Side-chain replacements in an antibody Fv against a Halobacteriales protein

The target was a pyridoxamine 5'-phosphate oxidase N-terminal domain-containing protein from Halobacteriales: MMGHYTTRADYTYASGGLLLNLSHWDGPAKASREFGPRPKFDAFVGERMASIPEDDRDLFEKKTFAHVATMLPNGMPHVTPVWIGYDADENRLLVNTERHRRKAKNVENDPRVGVSMTDPDDPYRALSVVGEVDEITTEGAREHIDELARRYTGDDYAPEIQSERVLLKIRPDRVF

The starting Fv, numbered sequentially along each chain: VH: EVTLKESGPALVKPTQTLTLTCTFSGFSPLIPDVGFGWIRQPPGKALEWLANINAVNIEFYNPSLKNRLTISKDTSKNQVVLTMTNMDPVDTATYYCARDNGGPFDVWGQGTMVTVSS VL: DIQMTQSPSSLSASVGDRVTITCLASEDVGGDLAWYQQKPGKAPKLLIYAADMLASGVPSRFSGSGSGTDYTLTISSLQPEDFATYYCQQYLVFPYTFGGGTKVEIK

Modelled complex:
Amino acid sequence: MMGHYTTRADYTYASGGLLLNLSHWDGPAKASREFGPRPKFDAFVGERMASIPEDDRDLFEKKTFAHVATMLPNGMPHVTPVWIGYDADENRLLVNTERHRRKAKNVENDPRVGVSMTDPDDPYRALSVVGEVDEITTEGAREHIDELARRYTGDDYAPEIQSERVLLKIRPDRVF
Amino acid sequence: EVTLKESGPALVKPTQTLTLTCTFSGFSPLIPDVGFGWIRQPPGKALEWLANINAVNIEFYNPSLKNRLTISKDTSKNQVVLTMTNMDPVDTATYYCARDNGGPFDVWGQGTMVTVSS
Amino acid sequence: DIQMTQSPSSLSASVGDRVTITCLASEDVGGDLAWYQQKPGKAPKLLIYAADMLASGVPSRFSGSGSGTDYTLTISSLQPEDFATYYCQQYLVFPYTFGGGTKVEIK
């Protein structure tokens, strides 16, 4: 069971540009909107899952900070920085959080998400994903946050666990 | 052990700029859900949030204080710094540094009293 | 900005009493609501987060409840060390905002 928890309001309303980073589509949090180049790209592709390009897989092996956008109950986007993982066998982006955090509460109510990341070694190289959280699980969540902590900080995850760790598994519907 | 400690002047004259330093230890500031906040409390009055800075150095300010506030973080020194310009006697308060852990402030410094008077 | 209105502003109670303190938000805060205890001359201490979750080391006589705009802190059996001022705080959106406080005094 997924509890509704606070997240960092620090990115939702006070961050300049993060609430409305809309340079490539019509608006935040309107998941039904079409992306402009999609019809020119491939009109017959009706799939809701896209592969992460091989050339972008290294972003999930280094200290890349991603920003995950989730939907507040009122429909406004909530955007926070995360450590980002990827499960190549399942083709899922992995976000690790605690059950009481706002991002976890948001996706339990509305699974639509956006993820954006830039290469820490090249700020002009980016990967963006639109998709949905299709699994929220405690299975392997502790091991996963330790793996992320080792990648980003060099040590296992040390902070006190306030509530149950969960993995948010994000199915990539579109990659750009 | 997680600790935060505020330091800075106890007395400031009107119109001067206040600079407060919060020195933290016992946790990594690189964890995305971990941030830092400054909160003040005038004598006998309620708590007032001033500013936050997160793990990726995005800064958030109380809009009622307009452009008087600047928050910064130096992770190499384990310090968070608050600057507040154009101090006035109404700004006399105890100033707290606190850890924002996913929203709630779960660890607080002891606070430092700042008096603004001529 | 989300305004937080606490009531009462003060109350007098005896050891063993059940005490309730209310916090009204001007907008739905989705349970992103904390309660703090503050004793004179000391920093606030987190009691409750996420509306109803007890912070580490906090006695079980403290509990939080509520949803939407209406939240309550309850002390089931008041102890001598519970005489303090209590603050609610929303952390759904910046600016973070605190209630005006409720002072709990010995009767």

All structures and effects on binding described here came from computation, with nothing measured at the bench.

1. Heavy Pro104→Thr + light Asp32→Trp was predicted to diminish binding severely. Light Asp32, in CDR-L1, had formed salt bridges with target Arg102 and Lys105, while the CDR-H3 proline had no stable contact. The mutant could not be placed reliably on the target. Trading a carboxylate for a bulky, neutral indole was a plausible cause, though the two replacements were not tested separately.

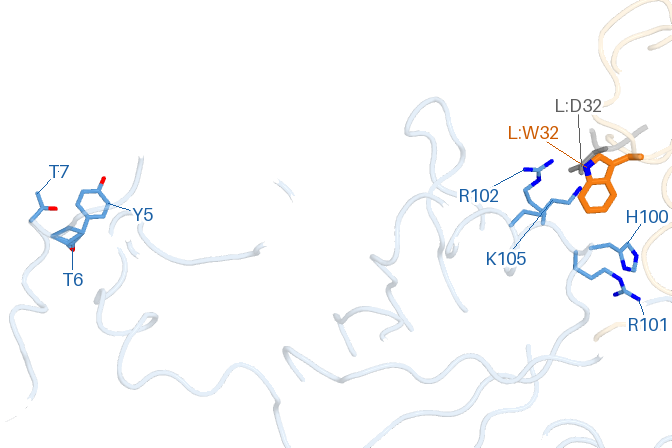
Light Asp32→Trp, with the old side chain in gray, the new one in orange, and target residues including Arg102 and Lys105 in blue. Each close-up shows one of several predicted models, with close polar atoms joined by dashes; the description keeps to bonds found in a majority of the models.

2. Light Gly31→Glu was computed to be neutral, leaving the starting design as the current lead. Like the glycine, this CDR-L1 glutamate only grazed target Lys105, forming no salt bridge despite its complementary charge. The pose shifted and light Gly30 gained a backbone hydrogen bond to that lysine, without evident benefit.

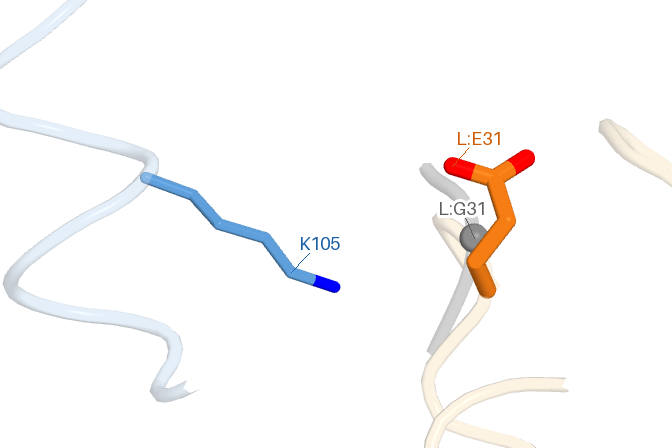
Light Gly31→Glu beside target Lys105.

3. Light Asp32→Gly + light Leu92→Val was expected to hurt, and was set aside. Glycine gave up the salt bridges to target Arg102 and Lys105, and the shorter valine in CDR-L3 lost the leucine's packing against Arg102. Both replacements withdrew contacts from the same basic helix, so either could have contributed.

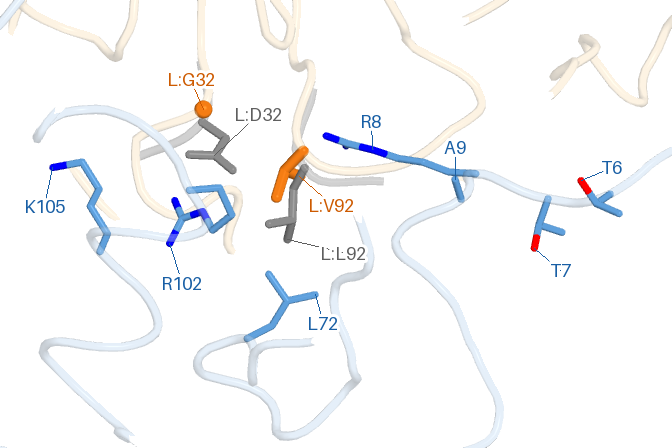
Light Leu92→Val and light Asp32→Gly, with target residues including Leu72, Arg102 and Lys105.

4. Heavy Pro32→Glu + heavy Asn101→Gln left predicted binding about the same and was not kept. In CDR-H1, glutamate retained the proline's contacts with target Val82 and Trp83, lost Phe65, and added a hydrogen bond to the Trp83 backbone. In CDR-H3, glutamine exchanged a hydrogen bond to target Arg101 for several glancing contacts. As the pose moved, heavy Asp33 lost its salt bridge to target Lys103 and light Met53 reached target Ser163. Gains and losses may have offset each other.

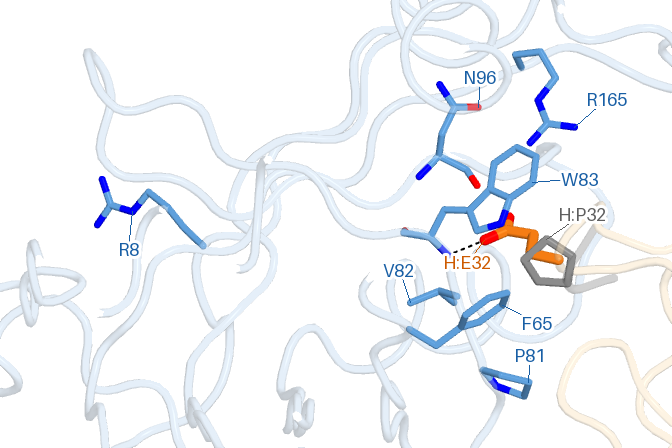
Heavy Pro32→Glu among target residues including Phe65, Val82 and Trp83.

5. Light Met53→Asn was expected neither to help nor to hurt, so methionine stayed. It had rested against target His100 from CDR-L2, whereas the shorter, polar asparagine found no lasting partner in a shifted pose. That packing therefore seemed dispensable.

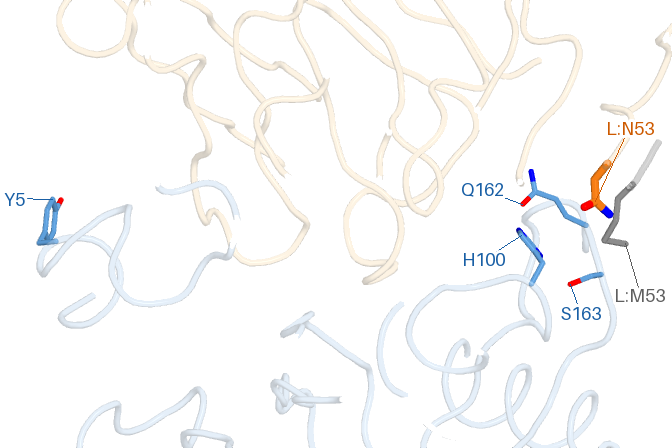
Light Met53→Asn with target Tyr5, His100, Gln162 and Ser163.

6. Heavy Leu30→Tyr + heavy Asp33→Trp, both in CDR-H1, was computed to be unfavorable and was dropped. Where leucine had only brushed the surface, tyrosine made a backbone hydrogen bond to target Trp83. The new tryptophan lay against target Trp83, Ile145 and Tyr157, hydrogen-bonding to the last. However, the aspartate's salt bridges to target Arg101 and Lys103 disappeared, as did the bond from heavy Asn101 to that arginine. The added aromatic packing apparently could not repay those polar losses.

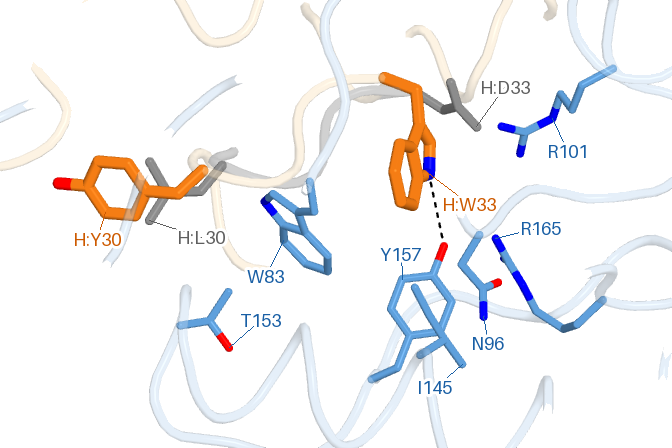
Heavy Asp33→Trp and heavy Leu30→Tyr, with target residues including Trp83, Arg101, Ile145 and Tyr157.

7. Heavy Gly102→Leu + light Asp32→Thr was predicted to diminish binding sharply, and the current lead stood. The CDR-H3 leucine pressed against target Thr80 and Arg101, where glycine had scarcely met the arginine. Threonine only skimmed target Arg102 and lost both salt bridges. In the altered pose, heavy Asp33 also lost its bridge to target Lys103, and heavy Val56 left target Pro81. The missing charge, crowding by leucine, or both could have been responsible.

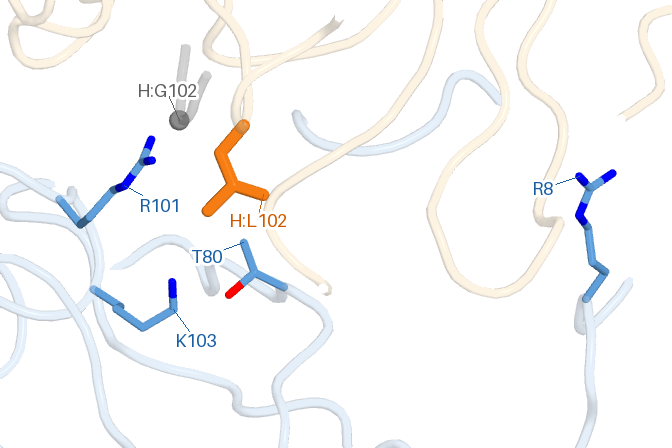
Heavy Gly102→Leu with target Arg8, Thr80, Arg101 and Lys103.

8. Heavy Ile58→Asp was predicted to boost binding, and this mutant became the current lead. The CDR-H2 isoleucine had made no consistent contact, but aspartate formed a hydrogen bond to target His67 as the pose adjusted. A carboxylate can accept a hydrogen bond from a histidine ring, which a hydrocarbon side chain cannot, and this probably explained the gain.

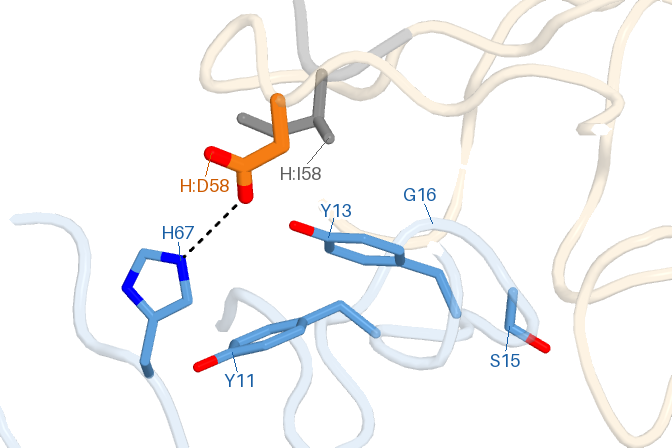
Heavy Ile58→Asp with target residues including Tyr11, Tyr13 and His67.

9. Light Gly30→Asp + light Ala55→Gln was computed to be favorable, and both were carried forward. Glycine had offered only a backbone hydrogen bond to target Arg102. Aspartate kept it and added a salt bridge to that arginine, a backbone hydrogen bond to target Lys105, and packing against target Pro73 and Arg102. The CDR-L2 glutamine just reached target Gln162, where alanine had no partner. Another acid facing the basic helix looked useful, although no mutant isolated its contribution.

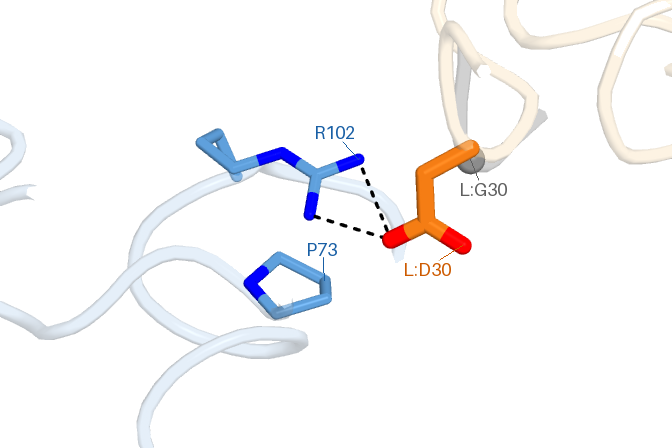
Light Gly30→Asp beside target Pro73 and Arg102.

10. Heavy Leu30→Val made no appreciable difference to computed binding, and leucine was retained. Both residues formed the same backbone hydrogen bond to target Trp83, an interaction that presumably cared little about a shorter side chain.

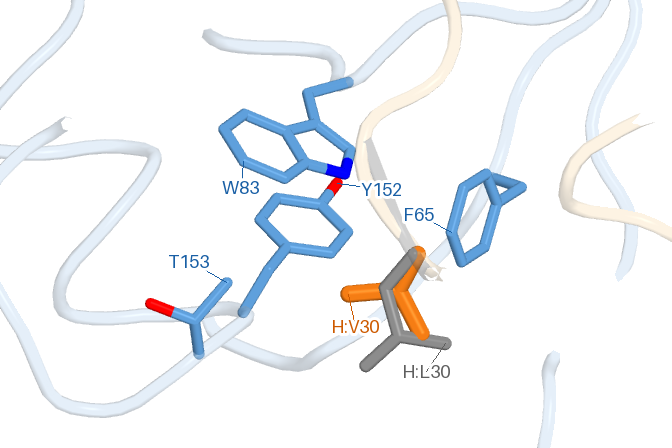
Heavy Leu30→Val with target Phe65, Trp83, Tyr152 and Thr153, the old binder overlaid on the new pose.

11. Heavy Val34→Leu + heavy Pro104→Tyr was expected to help, and the pair joined the current lead. Neither old residue had engaged the target steadily. The CDR-H1 leucine made only faint contact with target Pro159, while the CDR-H3 tyrosine hydrogen-bonded to target His100 and Gln162 and leaned on the latter. With the pose shifted, heavy Leu30 met target Phe65 and heavy Asn101 bonded to target Gln162, though light Met53 left target Ser163. Tyrosine's reach and hydroxyl seemed well suited to these polar loops, but the credit belonged to the pair.

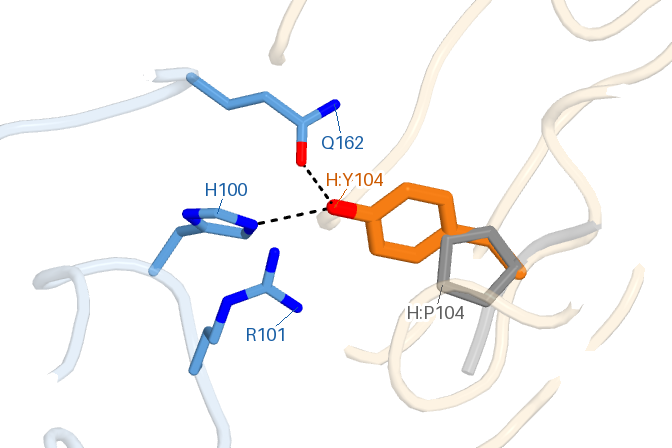
Heavy Pro104→Tyr with target His100, Arg101 and Gln162.

12. Heavy Ile31→Val + light Asp30→Leu was computed to be neutral and was not adopted. Valine preserved the CDR-H1 packing against target Trp83 and Pro159. Leucine lay against target Pro73 and Arg102 and kept the backbone bond to the arginine, but lost the salt bridge and the backbone bond to Lys105. Light Asp32 also lost its bridge to that lysine. New contacts may have compensated, including heavy Glu59 with target Arg8 and heavy Phe60 with target Tyr11. In this setting, an acid at light position 30 appeared optional.

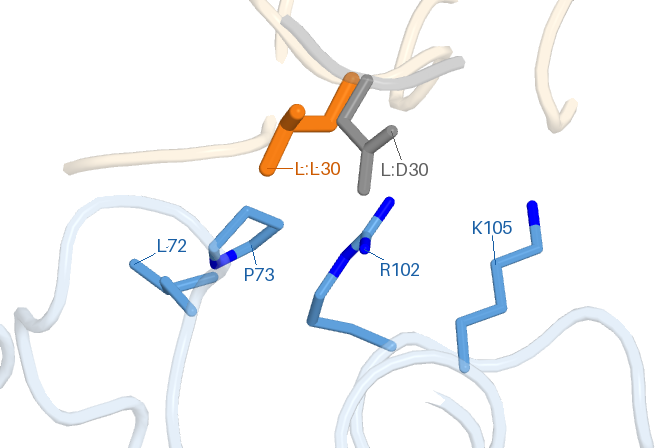
Light Asp30→Leu with target Leu72, Pro73, Arg102 and Lys105.

13. Heavy Ser28→Asn was predicted to leave binding essentially unchanged, so serine remained. Although the pose moved, both small polar residues sat against target Thr153 from CDR-H1, and the amide found no additional partner.

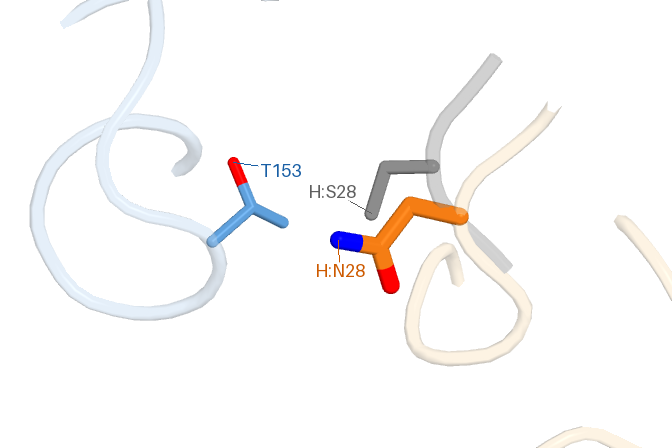
Heavy Ser28→Asn beside target Thr153.

14. Heavy Ser28→Gln + light Tyr49→Leu was expected to have little effect, and the current lead held. Glutamine maintained the contact with target Thr153. In the light framework, leucine kept the tyrosine's packing against target His100 but lost Gln162. Light Met53 took up that contact, heavy Leu34 settled onto target Pro159, and heavy Asn101 gained a backbone hydrogen bond to target Arg101, perhaps evening the balance.

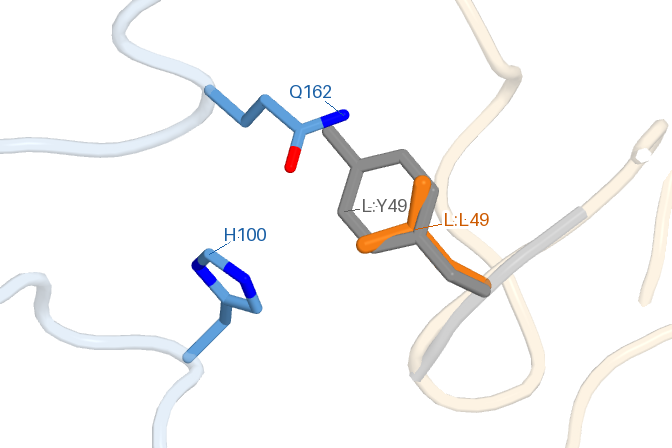
Light Tyr49→Leu with target His100 and Gln162.

The best design overall was mutant 11, carrying heavy Val34→Leu + heavy Ile58→Asp + heavy Pro104→Tyr + light Gly30→Asp + light Ala55→Gln. Together these were predicted to boost binding greatly over the start, with a confidently modelled interface.

Its sequence: VH: EVTLKESGPALVKPTQTLTLTCTFSGFSPLIPDLGFGWIRQPPGKALEWLANINAVNDEFYNPSLKNRLTISKDTSKNQVVLTMTNMDPVDTATYYCARDNGGYFDVWGQGTMVTVSS VL: DIQMTQSPSSLSASVGDRVTITCLASEDVDGDLAWYQQKPGKAPKLLIYAADMLQSGVPSRFSGSGSGTDYTLTISSLQPEDFATYYCQQYLVFPYTFGGGTKVEIK

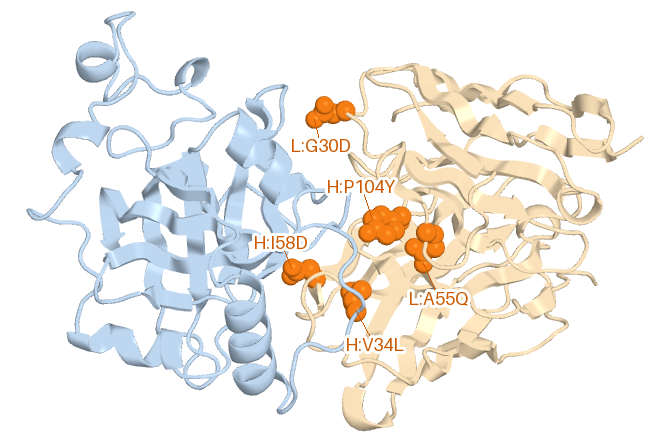
The whole final complex, with the target in pale blue, the binder in pale orange, and side chains that differ from the start as orange spheres.

The predictions favored acidic side chains facing the target's basic stretch: light Asp32 against Arg102 and Lys105, and heavy Asp33 against Arg101 and Lys103. Light Asp30 added to this network, though leucine was tolerated there in a paired replacement. They also favored a hydrogen-bond acceptor at heavy position 58 for target His67 and, alongside heavy Leu34, a tyrosine at heavy position 104 for target His100 and Gln162. Nonpolar heavy Leu30, Ile31, Pro32 and Val56 covered the target patch around Phe65, Pro81, Val82 and Trp83.

The replacements tried at heavy positions 28, 31, 32 and 101 and light positions 31, 49 and 53 made little predicted difference. The main thing to avoid was giving up light Asp32 or heavy Asp33. Every mutant that did so was computed to be unfavorable, even when it gained packing, although each also carried a second replacement.